# A nanobody against a ClpS domain: side chains at the interface

The target is an adaptor protein ClpS core domain-containing protein from the Bacteroidota/Chlorobiota group: MEEVKTFSGSGTGQDVERKLILFNSNHFWEEVITQLQKATGFDLVHCEQIAIIAHTKGKAVVKSGDMEDLMKIESILKEINLVTKIE

The starting binder is a nanobody (VHH) of 119 residues: QGQLVESGGGLVQPGGSLRLSCADAGSTSGFSPMAWYRQAPGKERELVARIFRGGFTEYADFVKGRFTISRDNAKSTLYLQMNSLKPEDTAMYYCAREELRGGGINPYWGQGTRVTVSA

Computed backbone of the complex, before any changes:
Amino acid sequence: MEEVKTFSGSGTGQDVERKLILFNSNHFWEEVITQLQKATGFDLVHCEQIAIIAHTKGKAVVKSGDMEDLMKIESILKEINLVTKIE
Amino acid sequence: QGQLVESGGGLVQPGGSLRLSCADAGSTSGFSPMAWYRQAPGKERELVARIFRGGFTEYADFVKGRFTISRDNAKSTLYLQMNSLKPEDTAMYYCAREELRGGGINPYWGQGTRVTVSA
């Protein structure tokens, strides 16, 4: 069952900050890092840290932010079939 | 692969120090982690230390702070500073470039340098 998130009251004027998650996959290390750089514009050290966490812990947060920004990044990551989820 | 060249091994007394070097002559820009492994006579190769391009390091439990892995990216050289050496550290030490995929690690080995720790 898919839970639809709804506003239940006067809440804040800002929506919930989301997280883009990258999962470990059977890609070469260099493919993952290159695609992270392309998708995020982060420097090489930052992208490597994300990749290390995904490799060692099974998943890593790529970025937190609003849905529009994260969907843009996710679409680029999925160009090479990286496994992602926005939470 | 014949493109990793280790040096700096030798004979040293217990408590002594050695600095191993690994020249990575065949690699120009890989993102692969680099590592030191060792193999004592009659034993399997085992990880000593690993360094990622961003500076993260991992050490085997037996190192207990005695060794420090480092990398000079400008010189394409990997180092292992070994202090407080013990006889049980006697082994061939190998530099490795590690190909990572989600399913595992595939090391590409150098030729090795011998370290002997004995009175």

The site combines a target loop, N24 to F28, with the helical residues W29, E30, I33, T34, L44, V45, E48, Q49, I52 and H55. In the starting nanobody, F31 of CDR1 lies against target E30, I33 and L44. CDR2 brings F52, R53, G54 and F56 to the helical surface, while CDR3 residues E99 to G102 follow the target loop and W29. Numbering is sequential along each chain and follows no antibody scheme.

All structures and binding outcomes described here are computed predictions, and none has been measured. Each mutant is made from, and compared with, the best design so far, called the parent.

## 1. G102A

The sequence containing G102A is predicted to bind the target more loosely. In the parent, G102 of CDR3 forms a main-chain hydrogen bond with the backbone of target S25, whereas the mutant has no reliably modelled position on the target. Glycine allows close approach and unusual backbone angles, and even a methyl group may interfere with either. The starting design remains the parent.

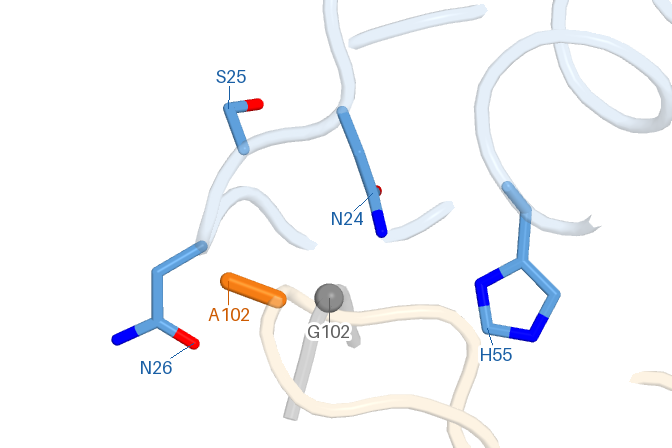
G102A near target N24, S25, N26 and H55, with the old side chain in gray, the new one in orange and target residues in blue. The close-ups each come from a single predicted structure, whose polar contacts are dashed; the description keeps to bonds found in a majority of the models.

## 2. G54E

With G54E, predicted binding goes down. The backbone of G54 in CDR2 hydrogen-bonds to target E48 in the parent. The mutant's placement is uncertain, so its contacts cannot be read. A glutamate here would bring both bulk and negative charge close to E48, and either could be unfavorable. Glycine is retained.

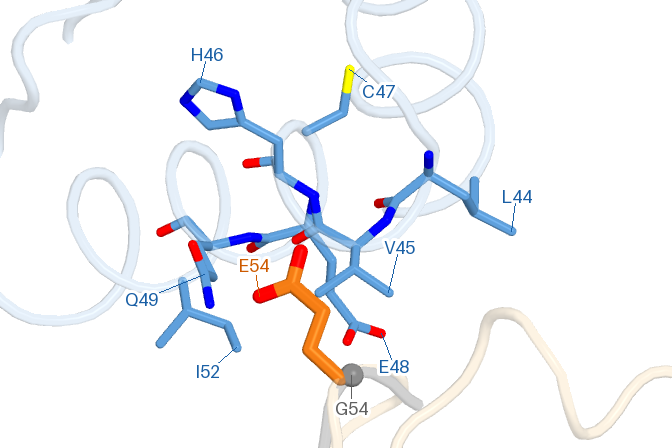
G54E laid onto the parent's pose, with target L44 to Q49 and I52.

## 3. L100R

The L100R variant is modelled to engage the target about as strongly as the parent does. L100 in CDR3 rests on target W29 and shares a backbone hydrogen bond with it. Arginine instead lies against target F28 and bonds to the backbone of N26.

Other binder residues adjust: E99 takes over the backbone bond to W29, P33 meets the same tryptophan, and R101 bonds to target N24. The new arrangement appears to compensate for the old without bettering it, and the substitution is not carried forward.

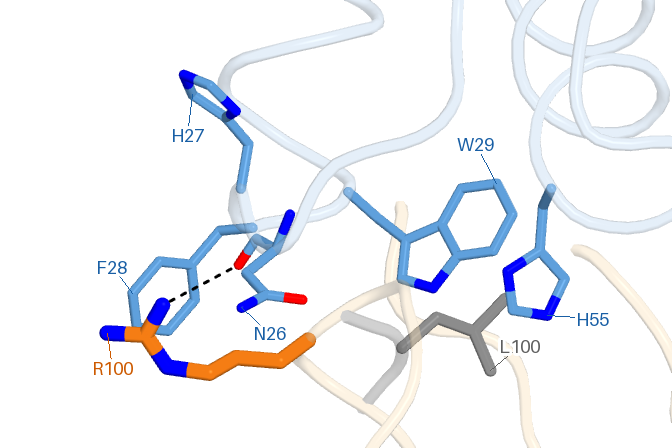
L100R beside target N26, H27, F28, W29 and H55.

## 4. G103S

The sequence containing G103S is predicted to bind more tightly. This CDR3 position is at the margin of the interface, where glycine grazes target N26 and serine makes only glancing contact with N24 and H55. These contacts do not explain the gain, although serine may restrict the loop's flexibility in a useful way. The mutant becomes the parent.

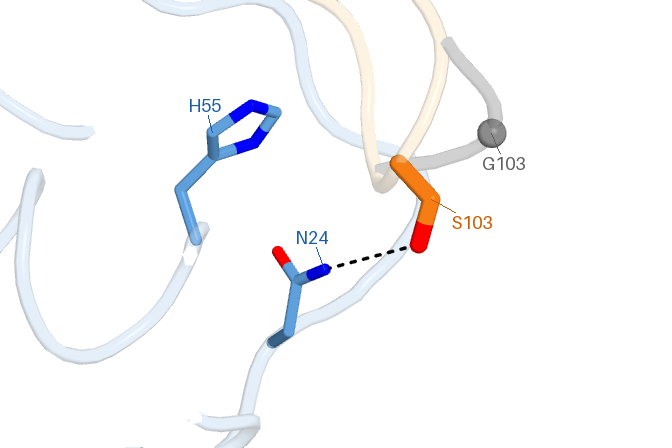
G103S with target N24 and H55.

## 5. F56E

With F56E, computed binding falls sharply. In the parent, F56 of CDR2 lies against target I52, but no dependable complex emerges for the mutant. A carboxylate is a poor partner for an aliphatic side chain, and nearby target E48 may also repel it. The parent keeps F56.

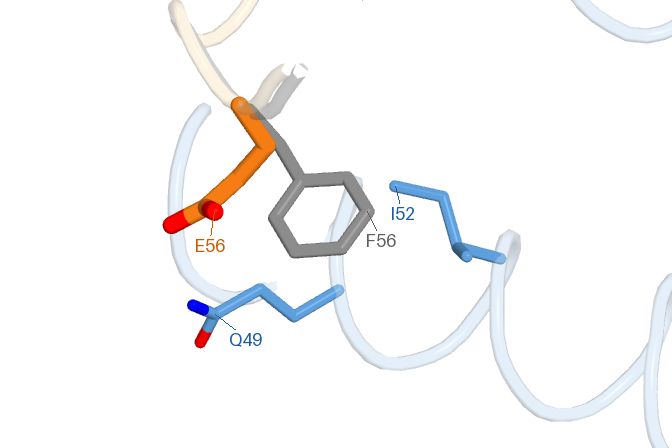
F56E laid onto the parent's pose, beside target Q49 and I52.

## 6. G102S

The G102S variant is expected to engage the target far less strongly than the parent does. With S103 in place, the backbone of binder G102 hydrogen-bonds to the main chain of target S25 and H27, and also to H55. The serine mutant cannot be placed with confidence. Its hydroxyl could form bonds of its own, but, as with alanine, the side chain probably disturbs the close fit of the backbones. The substitution is dropped.

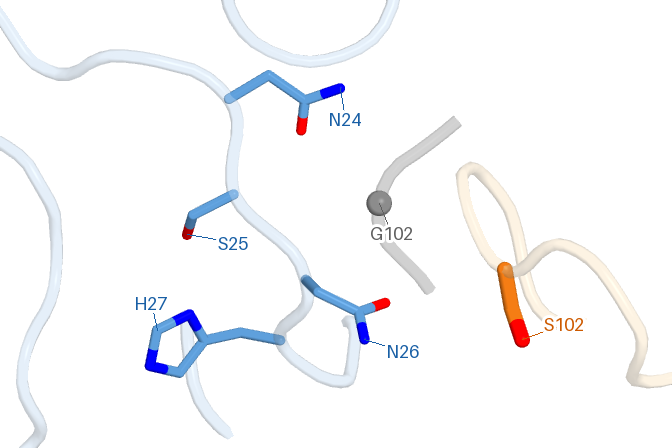
G102S laid onto the parent's pose, with target N24, S25, N26 and H27.

## 7. G102W

The sequence containing G102W is predicted to bind far more loosely. The parent's backbone bonds to target S25, H27 and H55 give way to an uncertain binding geometry. Since small, polar and bulky replacements all do worse, the likely requirement at binder position 102 is the absence of a side chain. G102 stays.

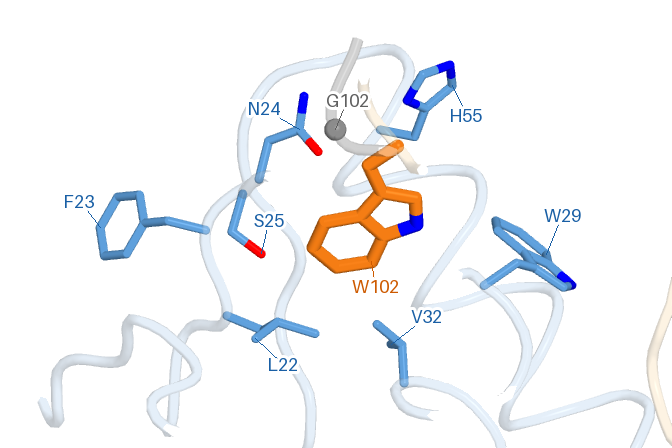
G102W among target L22, F23, N24, S25, W29, V32 and H55.

## 8. L100Y

With L100Y, predicted binding goes down. Like the parent's leucine, tyrosine contacts target W29 and H55 and keeps the backbone bond to W29. The differences lie elsewhere: binder S32 loses its hydrogen bond to target E30, and binder F52 loses contact with target E48. Tyrosine may shift how the nanobody sits, at a cost to the other loops. The parent is unchanged.

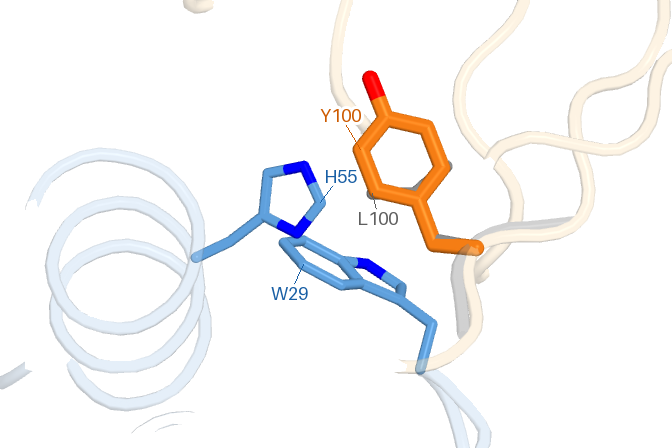
L100Y beside target W29 and H55.

## 9. F31L

The F31L variant is modelled to engage the target more strongly than the parent does. Leucine preserves this CDR1 residue's backbone bond to target W29 and its contacts with E30 and I33. It no longer reaches L44, and binder F52 loses contact with target E48.

The improvement thus comes with no added contact to explain it. One possibility is that a smaller, branched side chain fits the helical surface more comfortably than a rigid ring. F31L is carried forward with G103S.

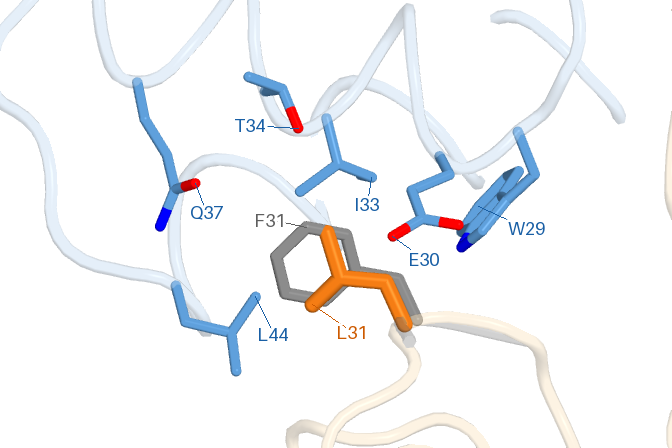
F31L with target W29, E30, I33, T34, Q37 and L44.

## 10. F56I

The sequence containing F56I is predicted to bind more tightly. In the current parent, F56 touches target V45, E48, Q49 and I52, and isoleucine meets the same residues. The gain may therefore reflect a better match of shape. Together with the large loss for glutamate, this suggests that the patch suits a nonpolar side chain and has no need of an aromatic ring. I56 joins the parent.

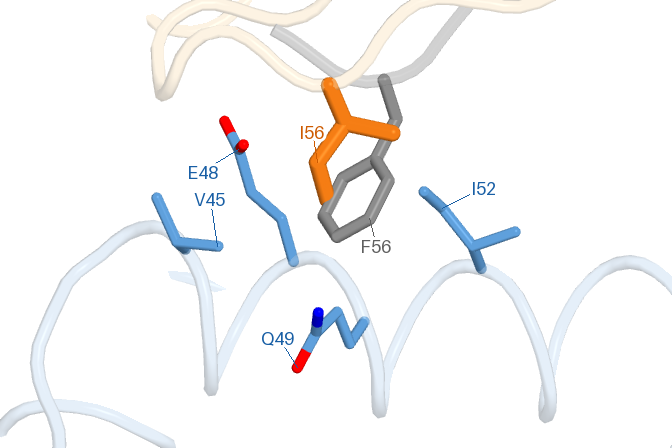
F56I beside target V45, E48, Q49 and I52.

## 11. E99W

With E99W, computed binding drops steeply. E99 of CDR3 lies against target F28 in the parent, while the mutant has no well-defined place on the target. Tryptophan might seem a natural partner for phenylalanine, but the indole may not fit the space or may alter the course of CDR3. E99 is retained.

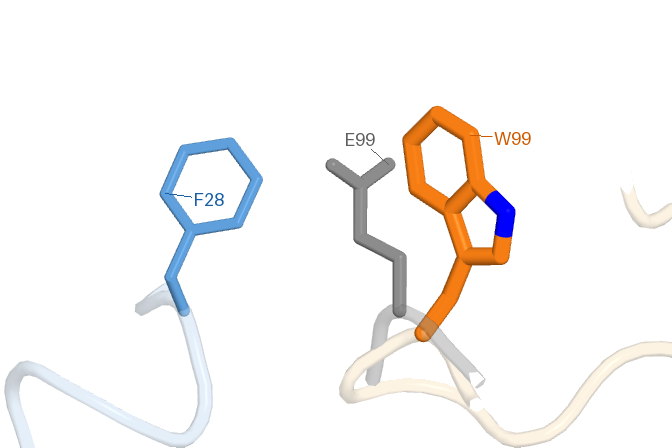
E99W laid onto the parent's pose, next to target F28.

## 12. S32K and L100W

The variant with S32K and L100W is expected to engage the target more strongly than the parent does. In CDR1, the hydrogen bond from S32 to target E30 becomes a salt bridge, with K32 also lying against that glutamate. In CDR3, W100 keeps leucine's backbone bond to target W29 and its contacts with W29 and H55.

Binder P33 now touches target W29, and the backbone of binder G102 gains a bond to target N24. Binder E99 comes close to the like charge of target E30, a repulsion that K32 may soften. Charge pairing and a broader aromatic surface are both plausible benefits, but neither substitution is tested alone, so the credit cannot be divided. Both are carried forward.

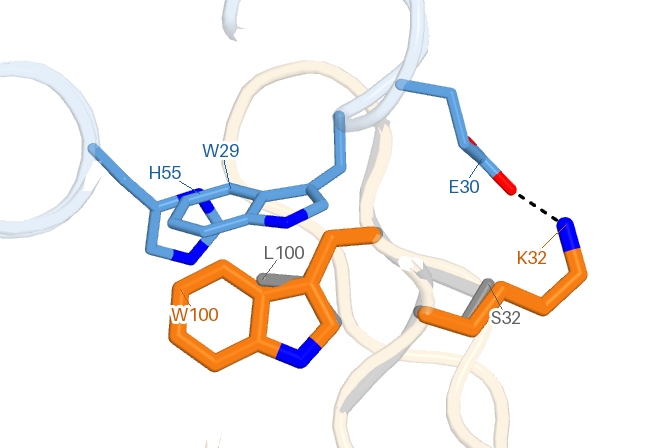
S32K and L100W with target W29, E30 and H55.

## 13. R53M

The sequence containing R53M is predicted to bind about as tightly as the parent. Like arginine, methionine at this CDR2 position rests against target L44 while its backbone bonds to E48. Neither interaction requires a positive charge, which may be why losing it matters so little. The parent keeps R53.

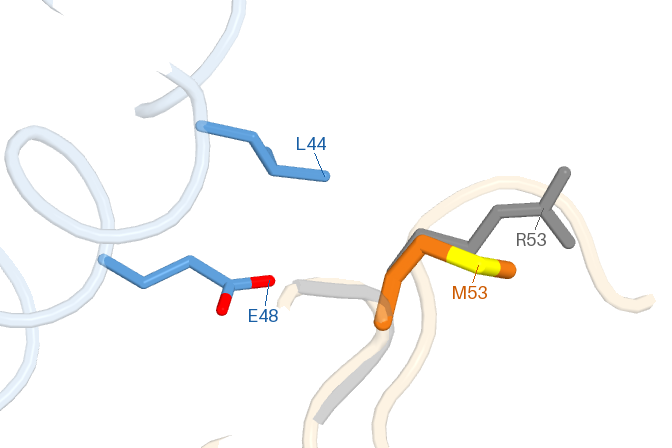
R53M beside target L44 and E48.

## 14. R53K

With R53K, predicted binding stays roughly level. Lysine also preserves the contact with target L44 and the backbone bond to E48. Arginine, methionine and lysine each offer a long, flexible chain with a nonpolar stretch, and that seems sufficient here. The parent is unchanged.

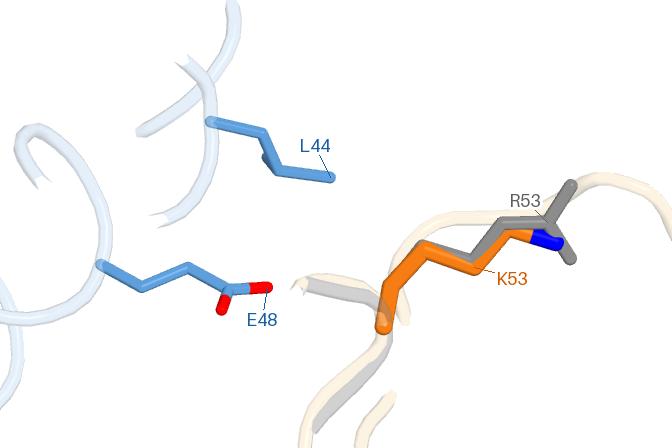
R53K beside target L44 and E48.

## 15. G54Y and R101K

The variant with G54Y and R101K is modelled to engage the target far less strongly than the parent does. Y54 keeps the backbone bond to target E48 and adds contacts with L44, V45 and E48. Binder F52 and I56 also gain interactions with E48. In CDR3, K101 stays against target F28 but lacks arginine's contact with N26.

Meanwhile, binder L31 loses its backbone bond to target W29 and its contacts with E30 and I33. Added bulk beneath CDR2 may lever CDR1 away, although a cost from R101K cannot be excluded. Neither substitution is kept.

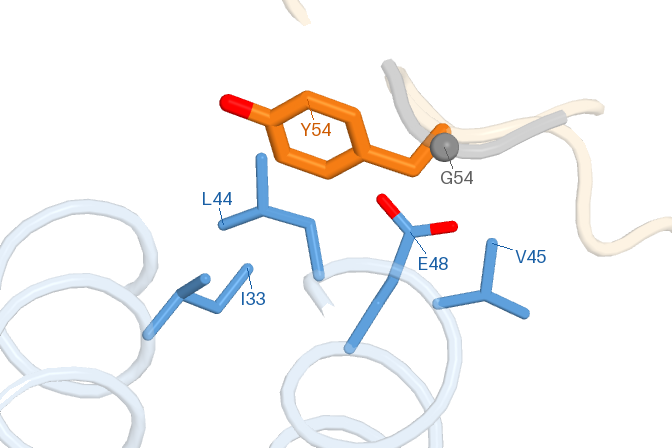
G54Y with target I33, L44, V45 and E48.

## 16. G54A and E99D

With G54A and E99D, computed binding falls a long way. A54 retains the backbone bond to target E48 and adds contacts with L44, V45 and E48. The shorter D99 loses contact with target F28 yet remains near the negative charge of E30. Binder G102 gains a backbone bond to target S25, but binder L31 again loses its hold on W29, E30 and I33.

The same CDR1 loss in both double mutants that replace G54 suggests that a side chain there displaces the nanobody. E99D may add to the penalty, and the two effects are not separated. The parent stands.

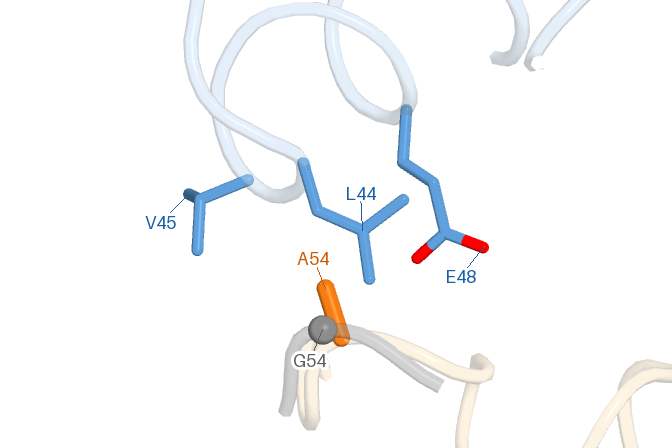
G54A with target L44, V45 and E48.

## The final design

The best design of the series carries F31L, S32K, F56I, L100W and G103S. Its predicted binding is far better than that of the start, and its interface is modelled with confidence.

Its sequence is: QGQLVESGGGLVQPGGSLRLSCADAGSTSGLKPMAWYRQAPGKERELVARIFRGGITEYADFVKGRFTISRDNAKSTLYLQMNSLKPEDTAMYYCAREEWRGSGINPYWGQGTRVTVSA

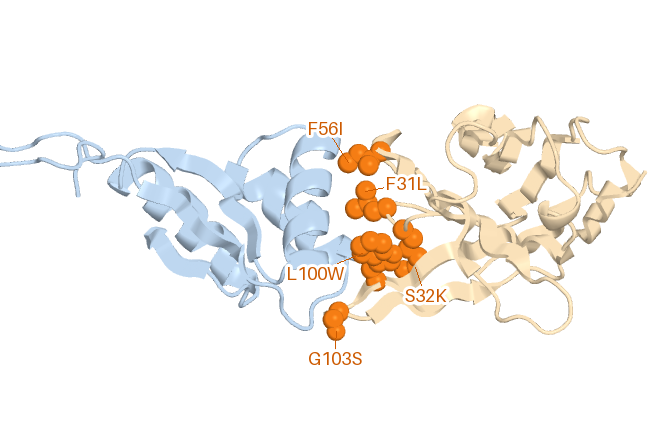
The final complex, with the target in pale blue, the binder in pale orange and the side chains that differ from the start as orange spheres.

## What this target asks of a binder

On the target's helices, the predictions favor branched, nonpolar side chains: leucine at binder position 31 against E30 and I33, and isoleucine at 56 against the patch around V45 and I52. Binder position 53 is more tolerant, accepting arginine, lysine or methionine beside target L44.

Target W29 is the hub of the modelled interface, making backbone bonds with binder L31 and W100 and contacts with P33, F52 and W100. Tryptophan at 100 is favored in combination with lysine at 32, which pairs with target E30. Along the target loop, the favored design keeps binder E99 and R101 against F28, with serine at the peripheral position 103.

The predictions also favor glycine at binder positions 54 and 102, where the backbone itself bonds to the target. They argue against side chains at either position, and against glutamate at 56, tryptophan at 99 and tyrosine at 100. Extra contacts in CDR2 are not expected to help when they come at the expense of CDR1's hold on the target.